Student: A leucine on a surface loop is our landmark on the target, a peroxiredoxin from flowering plants.

The target sequence is MPGLTIGDTVADLELETTQGKIRIHDYVGDGYCIVFSHPADFTPVCTTELGMMAKYAPEFEKRGVKLLGLSCDDVESHKEWIKDVEAYTPGSLVTYPIAADPKREVIKQLNMVDPDEEDASGNQLPSRALHVVGPDKKVKLSMLYPASTGRNMDEVLRVVDSLQKAAKHKVATPVNWKPGDPVVISPSVSNEEAKQMFPQGFETTDLPSKKEYLRFTQA

The starting 68-residue minibinder is RPMTPDEELELELKRLVFRYRLALYTAAMAGLKDPPRPGSPPARAAAELLEARREVEALERRARRAAQ

Folding the sequences together gives this model.
Amino acid sequence: MPGLTIGDTVADLELETTQGKIRIHDYVGDGYCIVFSHPADFTPVCTTELGMMAKYAPEFEKRGVKLLGLSCDDVESHKEWIKDVEAYTPGSLVTYPIAADPKREVIKQLNMVDPDEEDASGNQLPSRALHVVGPDKKVKLSMLYPASTGRNMDEVLRVVDSLQKAAKHKVATPVNWKPGDPVVISPSVSNEEAKQMFPQGFETTDLPSKKEYLRFTQA
Amino acid sequence: RPMTPDEELELELKRLVFRYRLALYTAAMAGLKDPPRPGSPPARAAAELLEARREVEALERRARRAAQ
């Protein structure tokens, strides 16, 4: 069967975490949640990533985005490892829960298994996967990274900003978009509707087809 | 052996304090780009959260030993 992907509903999993038991739908609530896996506790890339996520956690909180870490290590390992993570990023505490999946059942269900990595005993390990889960409990975006590639937290913020802007304004972010750049108006919005929705105005690109579908605005 | 009702209550109360301190820390850190200055409200919120975390972990460790 294909793994969890964009548009799929995340099952209402019950997870053991560093902050107690969490039911994932209750944790997501009415906002967004980033569920992100790491291969193993007490390893270099993972330590840098969770430390940087701890530094970025207030930015996600401002956006109504909860954070949920996950690996196959047990909860006691996570609690001890967090001390190393926090020492690497002084001034930023790990405020988000980290779930344990020692049976590898959650990483299989969430499409987070790294086919190329195993622990010393031959058990499966998670990839550097990240799912942005919306208020409807559906996956809005996924990043599936191999063990060799640390994730970029500025990019995670950028895609959250893009998703939330699109959810709010009937727009999409174009190629290489950064926060502050113009957005494009959805083709489902007529020029008449666009004048009402975007009173600041919009610019229609003159294309060889003369079709007026490429319209830029500030949103 | 399982935790007594008094021990269960103590752990639950400490977890509540931890969640309260977590919310305060999160609010105090909102919008900050740099580590908080020593003695600032965010730095004090961090210290209080860390203390609450240590108290929960100590009780959880005690409970695990009693159950093992």

Tutor: Every structure and change in binding here comes from computation, not from measurement.

Student: Briefly, what does L to P at position 50 of the binder do to binding?

Tutor: It is predicted to impair it. Neither version docks convincingly, so contacts offer no explanation, though proline probably disrupts the second helix, where this residue sits. The starting design remains the parent sequence, our best so far.

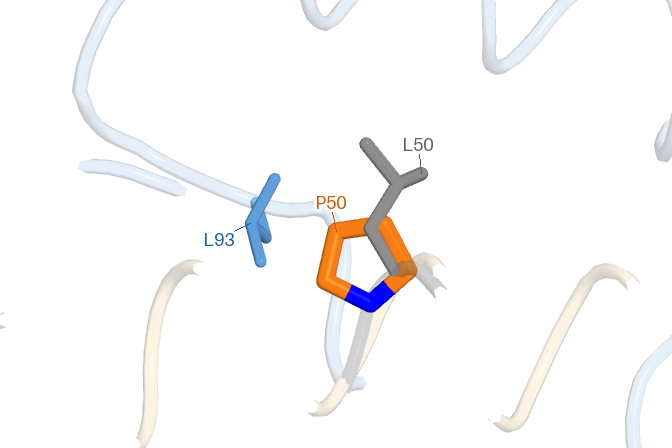
L to P at position 50 is shown with target L93, with the old side chain gray, the new one orange and target residues blue. Each close-up shows one of several predicted models, with close polar atoms joined by dashes; the text counts only contacts that most of the models share.

Student: Will the target be bound less tightly after A to L at position 63 and R to N at position 64?

Tutor: No, more tightly in the prediction, and both edits enter the parent sequence. The binder now takes a defined place on the target. Yet neither new residue, near the end of the second helix, touches the target consistently, so their contacts don't explain the gain, and neither can be credited alone.

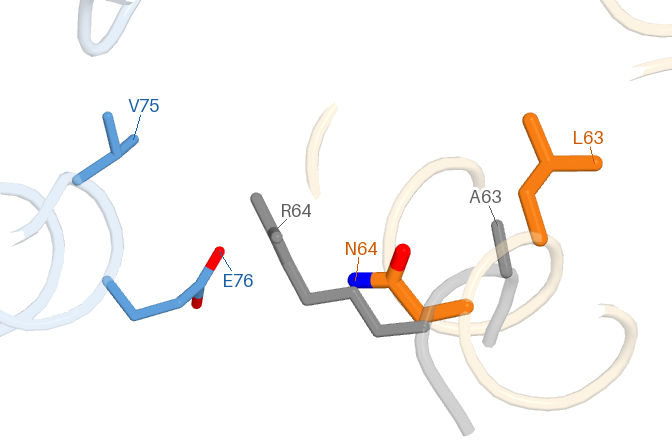
A to L at position 63 and R to N at position 64 are shown with target V75 and E76.

Student: If E to L at position 57 were adopted, would it be worth keeping?

Tutor: No, predicted binding declines sharply. The binder's E57, on the second helix, lies against target K79, and with leucine no reliable complex emerges. An acidic side chain probably suits that positive lysine better than a hydrocarbon does.

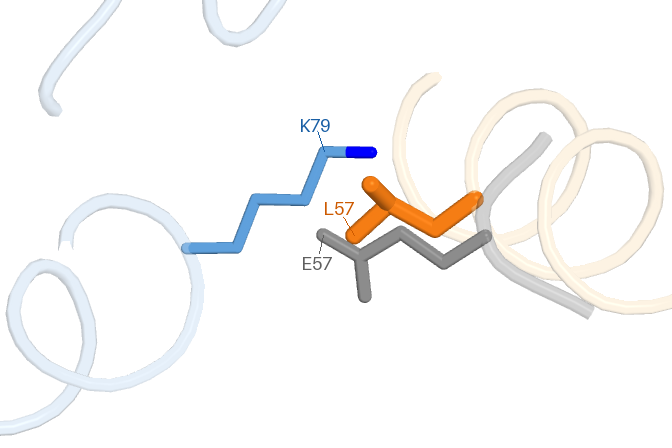
E to L at position 57 is shown with target K79.

Student: Is the variant with Y to F at position 25 a stronger or weaker binder than the parent sequence?

Tutor: Much weaker, as modelled. From the first helix, the binder's Y25 rests against target L93 and T95 and hydrogen-bonds to the backbone of L93, our landmark leucine. Phenylalanine keeps the ring but lacks the hydroxyl, and the docking becomes uncertain. That suggests the hydrogen bond anchors the binder.

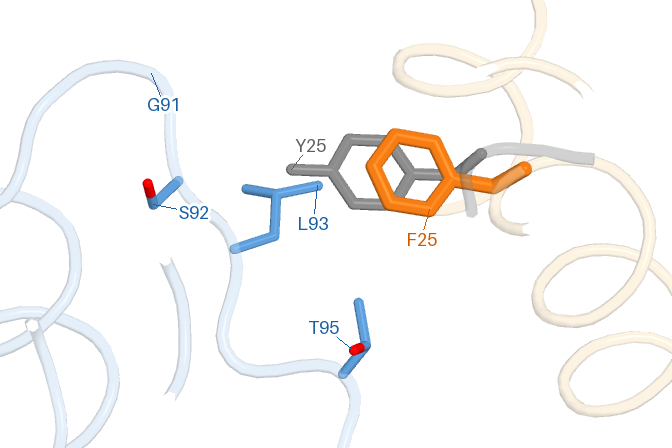
Y to F at position 25 is shown with target G91, S92, L93 and T95.

Student: Is complex formation favoured or disfavoured by E to Q at position 60?

Tutor: Disfavoured, the prediction says. The binder's E60, on the second helix, forms a salt bridge with target K79. Glutamine is similar in size but neutral, and the variant finds no settled placement, so the charge seems to matter.

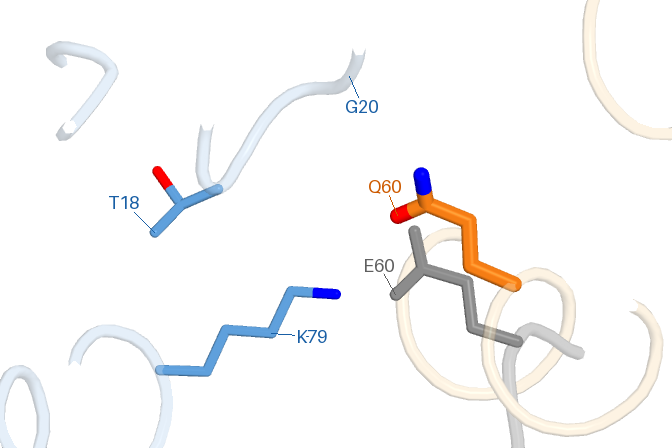
E to Q at position 60 is shown with target T18, G20 and K79.

Student: Would you keep or drop the variant with R to H at position 53?

Tutor: Drop it; computed binding suffers badly. The binder's R53 reaches from the second helix to form a salt bridge with target E86. Histidine, shorter and mostly uncharged, probably cannot replace it, and the complex is no longer well defined.

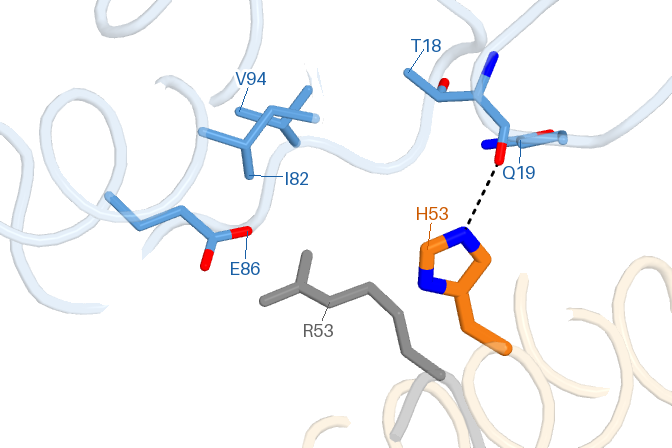
R to H at position 53 is shown with target T18, Q19, I82, E86 and V94.

Student: In brief, how does L to V at position 22 affect binding?

Tutor: It greatly improves predicted binding, and this variant becomes the parent sequence. Both side chains lean on target T95 from the first helix, but with valine the binder's T26 also meets target P58. Perhaps the smaller residue lets the helix settle closer.

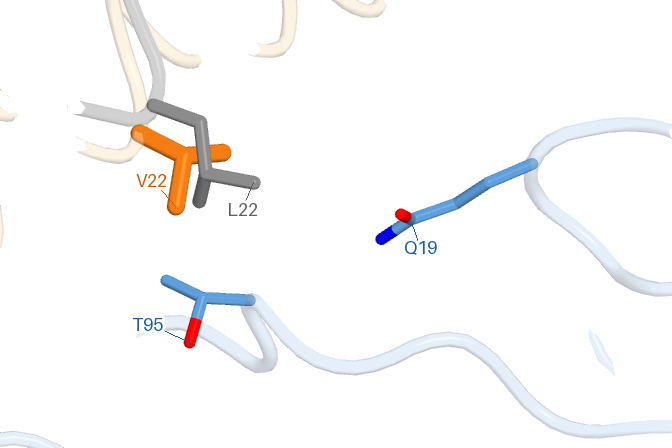
L to V at position 22 is shown with target Q19 and T95.

Student: Will the target be held less tightly after Y to W at position 25?

Tutor: Yes, far less tightly, by prediction. Tryptophan still touches target L93 and T95 and adds P58 and S92, but the hydrogen bond to the L93 backbone disappears. Broader contact apparently cannot make up for a well-placed hydroxyl.

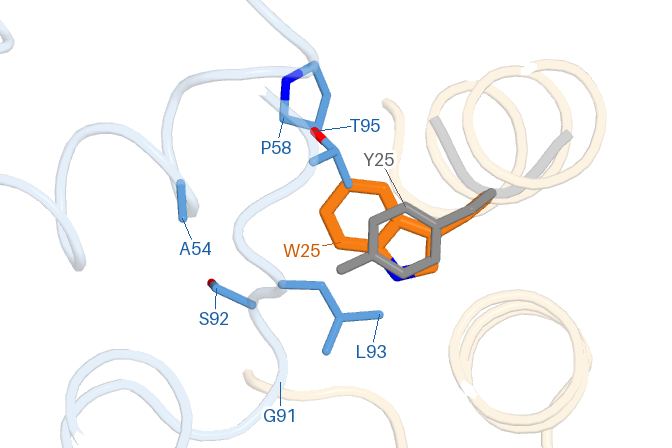
Y to W at position 25 is shown with target A54, P58, G91, S92, L93 and T95.

Student: Would P to Y at position 35, together with E to D at position 60, be worth adopting?

Tutor: No, modelled binding falls steeply. In the binder's loop, Y35 presses against target P90 and G91, which proline only grazes. Binder D60 retains the salt bridge to target K79 but sits near the like-charged target E76. Binder R61 gains salt bridges to target E76 and E80, while binder T26 loses target P58 and binder P36 loses target G91. Repulsion or lost packing may outweigh the gains, but the two edits' effects can't be separated.

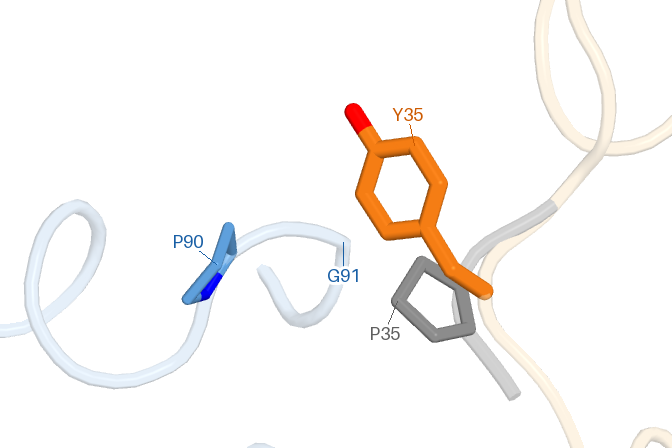
P to Y at position 35 is shown with target P90 and G91.

Student: Does T to L at position 26 make a stronger or weaker binder?

Tutor: Stronger, as computed, so it joins the parent sequence. Threonine at this first-helix position touches target P58 and E61. Leucine keeps those and reaches target A57 and T95, while the binder's M29 comes to rest on target P58. The larger nonpolar side chain appears to fill the space between the target's helix and loop better.

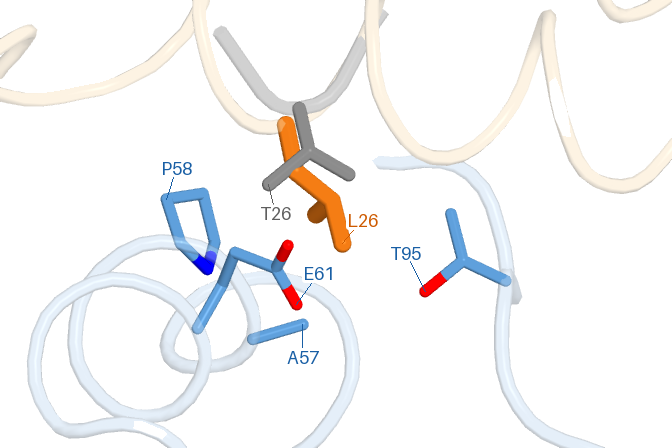
T to L at position 26 is shown with target A57, P58, E61 and T95.

Student: Does Y to Q at position 25 favour or disfavour the complex?

Tutor: It is predicted to disfavour it strongly. Where tyrosine holds target L93 and T95, glutamine leaves the binder without a dependable fit. It can form hydrogen bonds but lacks the ring and the reach. Taken with phenylalanine and tryptophan, this suggests the site needs ring and hydroxyl together.

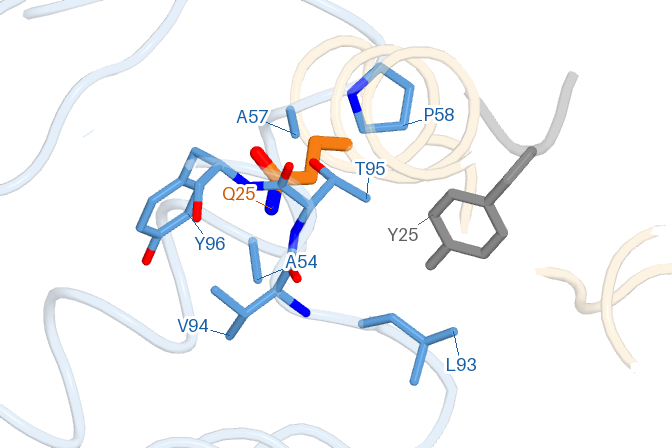
Y to Q at position 25 is laid onto the earlier design's pose, with target A54, A57, P58, L93, V94, T95 and Y96.

Student: Would you keep or drop a variant with F to L at position 18 and K to R at position 33?

Tutor: Drop it; expected binding suffers. The binder's F18, on the first helix, lies against target Q19, whereas leucine makes no lasting contact. At binder loop position 33, lysine and arginine alike only brush target K55. Losing the aromatic face is the likelier cause, though this variant doesn't isolate it.

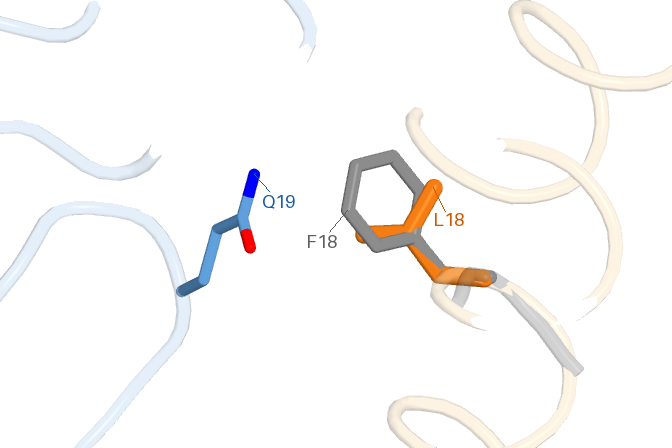
F to L at position 18 is shown with target Q19.

Student: Briefly, what about K to V at position 33?

Tutor: Essentially no predicted effect, so the parent sequence keeps lysine. Either residue merely skims target K55, which suggests this position contributes little. The binder's L26 loses its contact with target T95, at no evident cost.

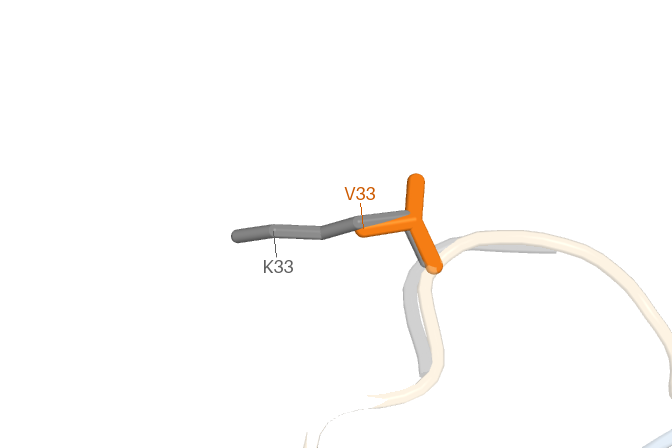
K to V at position 33 is shown, with no target residue near enough to draw.

Student: Will the target be bound less tightly after L to R at position 26?

Tutor: Yes, far less tightly in the model. Arginine stays against target E61, adds a salt bridge to it and hydrogen-bonds to target T95. But leucine's packing against target A57, P58 and T95 is gone, and binder M29 also loses target P58. Nonpolar fit seems worth more here than polar bonds, which must compete with water.

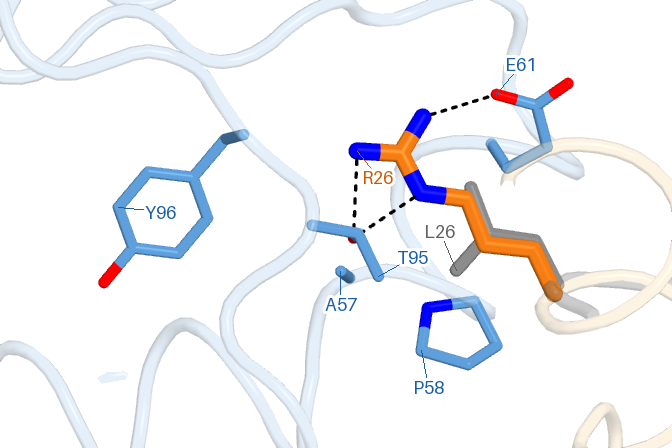
L to R at position 26 is shown with target A57, P58, E61, T95 and Y96.

Student: If L to Y at position 50 were adopted, would it be worth keeping?

Tutor: Not especially; predicted binding barely changes, and leucine stays. Both side chains rest on target L93. Given the proline result, this position may simply need a bulky residue that is comfortable in a helix.

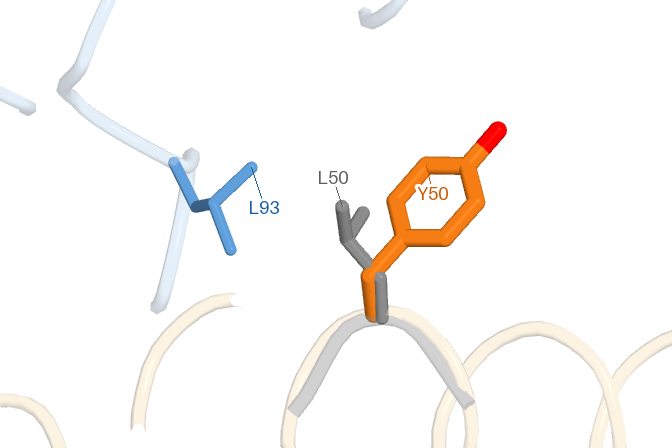
L to Y at position 50 is shown with target L93.

Student: Is a variant with V to Y at position 22 and L to K at position 26 stronger or weaker than the parent sequence?

Tutor: Much weaker, according to the prediction. In the parent sequence, V22 meets target T95 and L26 covers target A57, P58, E61 and T95, while the variant has no clear docking arrangement. Tyrosine may crowd the interface, and lysine puts a charge where arginine fares poorly, but their shares of the loss are unknown.

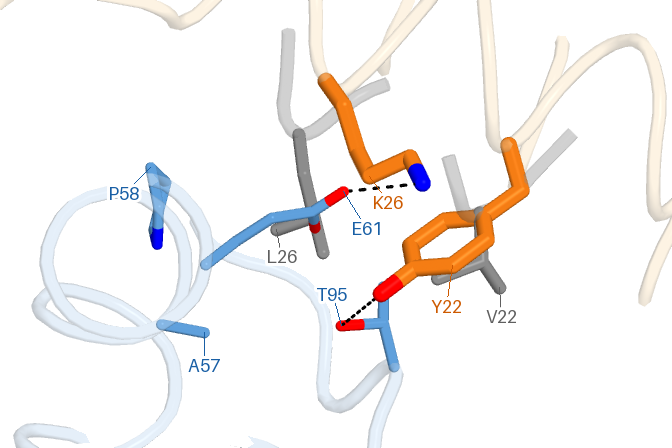
V to Y at position 22 and L to K at position 26 are shown with target A57, P58, E61 and T95.

Student: Which design comes out best overall?

Tutor: The one carrying L to V at position 22, T to L at position 26, A to L at position 63 and R to N at position 64. It is predicted to bind far better than the start, with a confidently modelled interface.

Its sequence is RPMTPDEELELELKRLVFRYRVALYLAAMAGLKDPPRPGSPPARAAAELLEARREVEALERRLNRAAQ

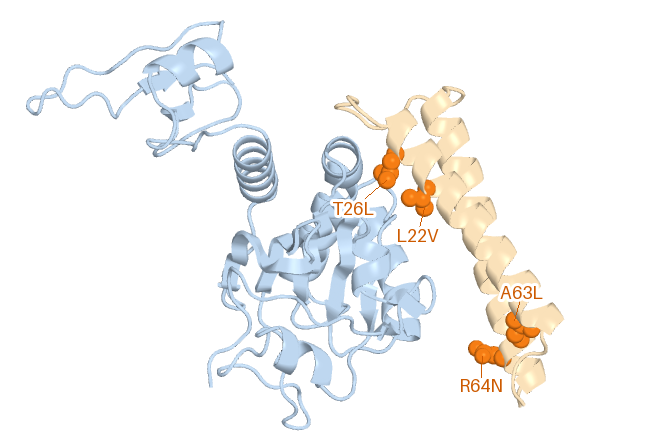
The whole final complex shows the target in pale blue and the binder in pale orange, with side chains that differ from the start as orange spheres.

Student: So what does this target want from a binder?

Tutor: The predictions favour a closely packed patch flanked by matching charges. On the binder's first helix, they favour tyrosine at 25, lying against target L93 and T95 and bonding to the L93 backbone. Beside it they prefer a compact valine at 22 against target T95, and a nonpolar leucine at 26 against target A57 and P58. Binder M29 also meets target P58, and binder F18 is probably worth retaining against target Q19.

In the binder's loop, P36 rests on target G91, while position 33 seems tolerant. On the second helix, L49 and L50 cover target L93, with tyrosine serving about equally at 50. That helix's favoured charges are arginine at 53 for target E86, and glutamates at 57 and 60 for target K79.

The predictions argue against replacing the binder's Y25, removing those charges, putting proline into the second helix, or placing a positive charge at 26 or, probably, a bulky residue at 22. Extra contacts or salt bridges do not promise better predicted binding when they cost the backbone hydrogen bond or the nonpolar packing around it.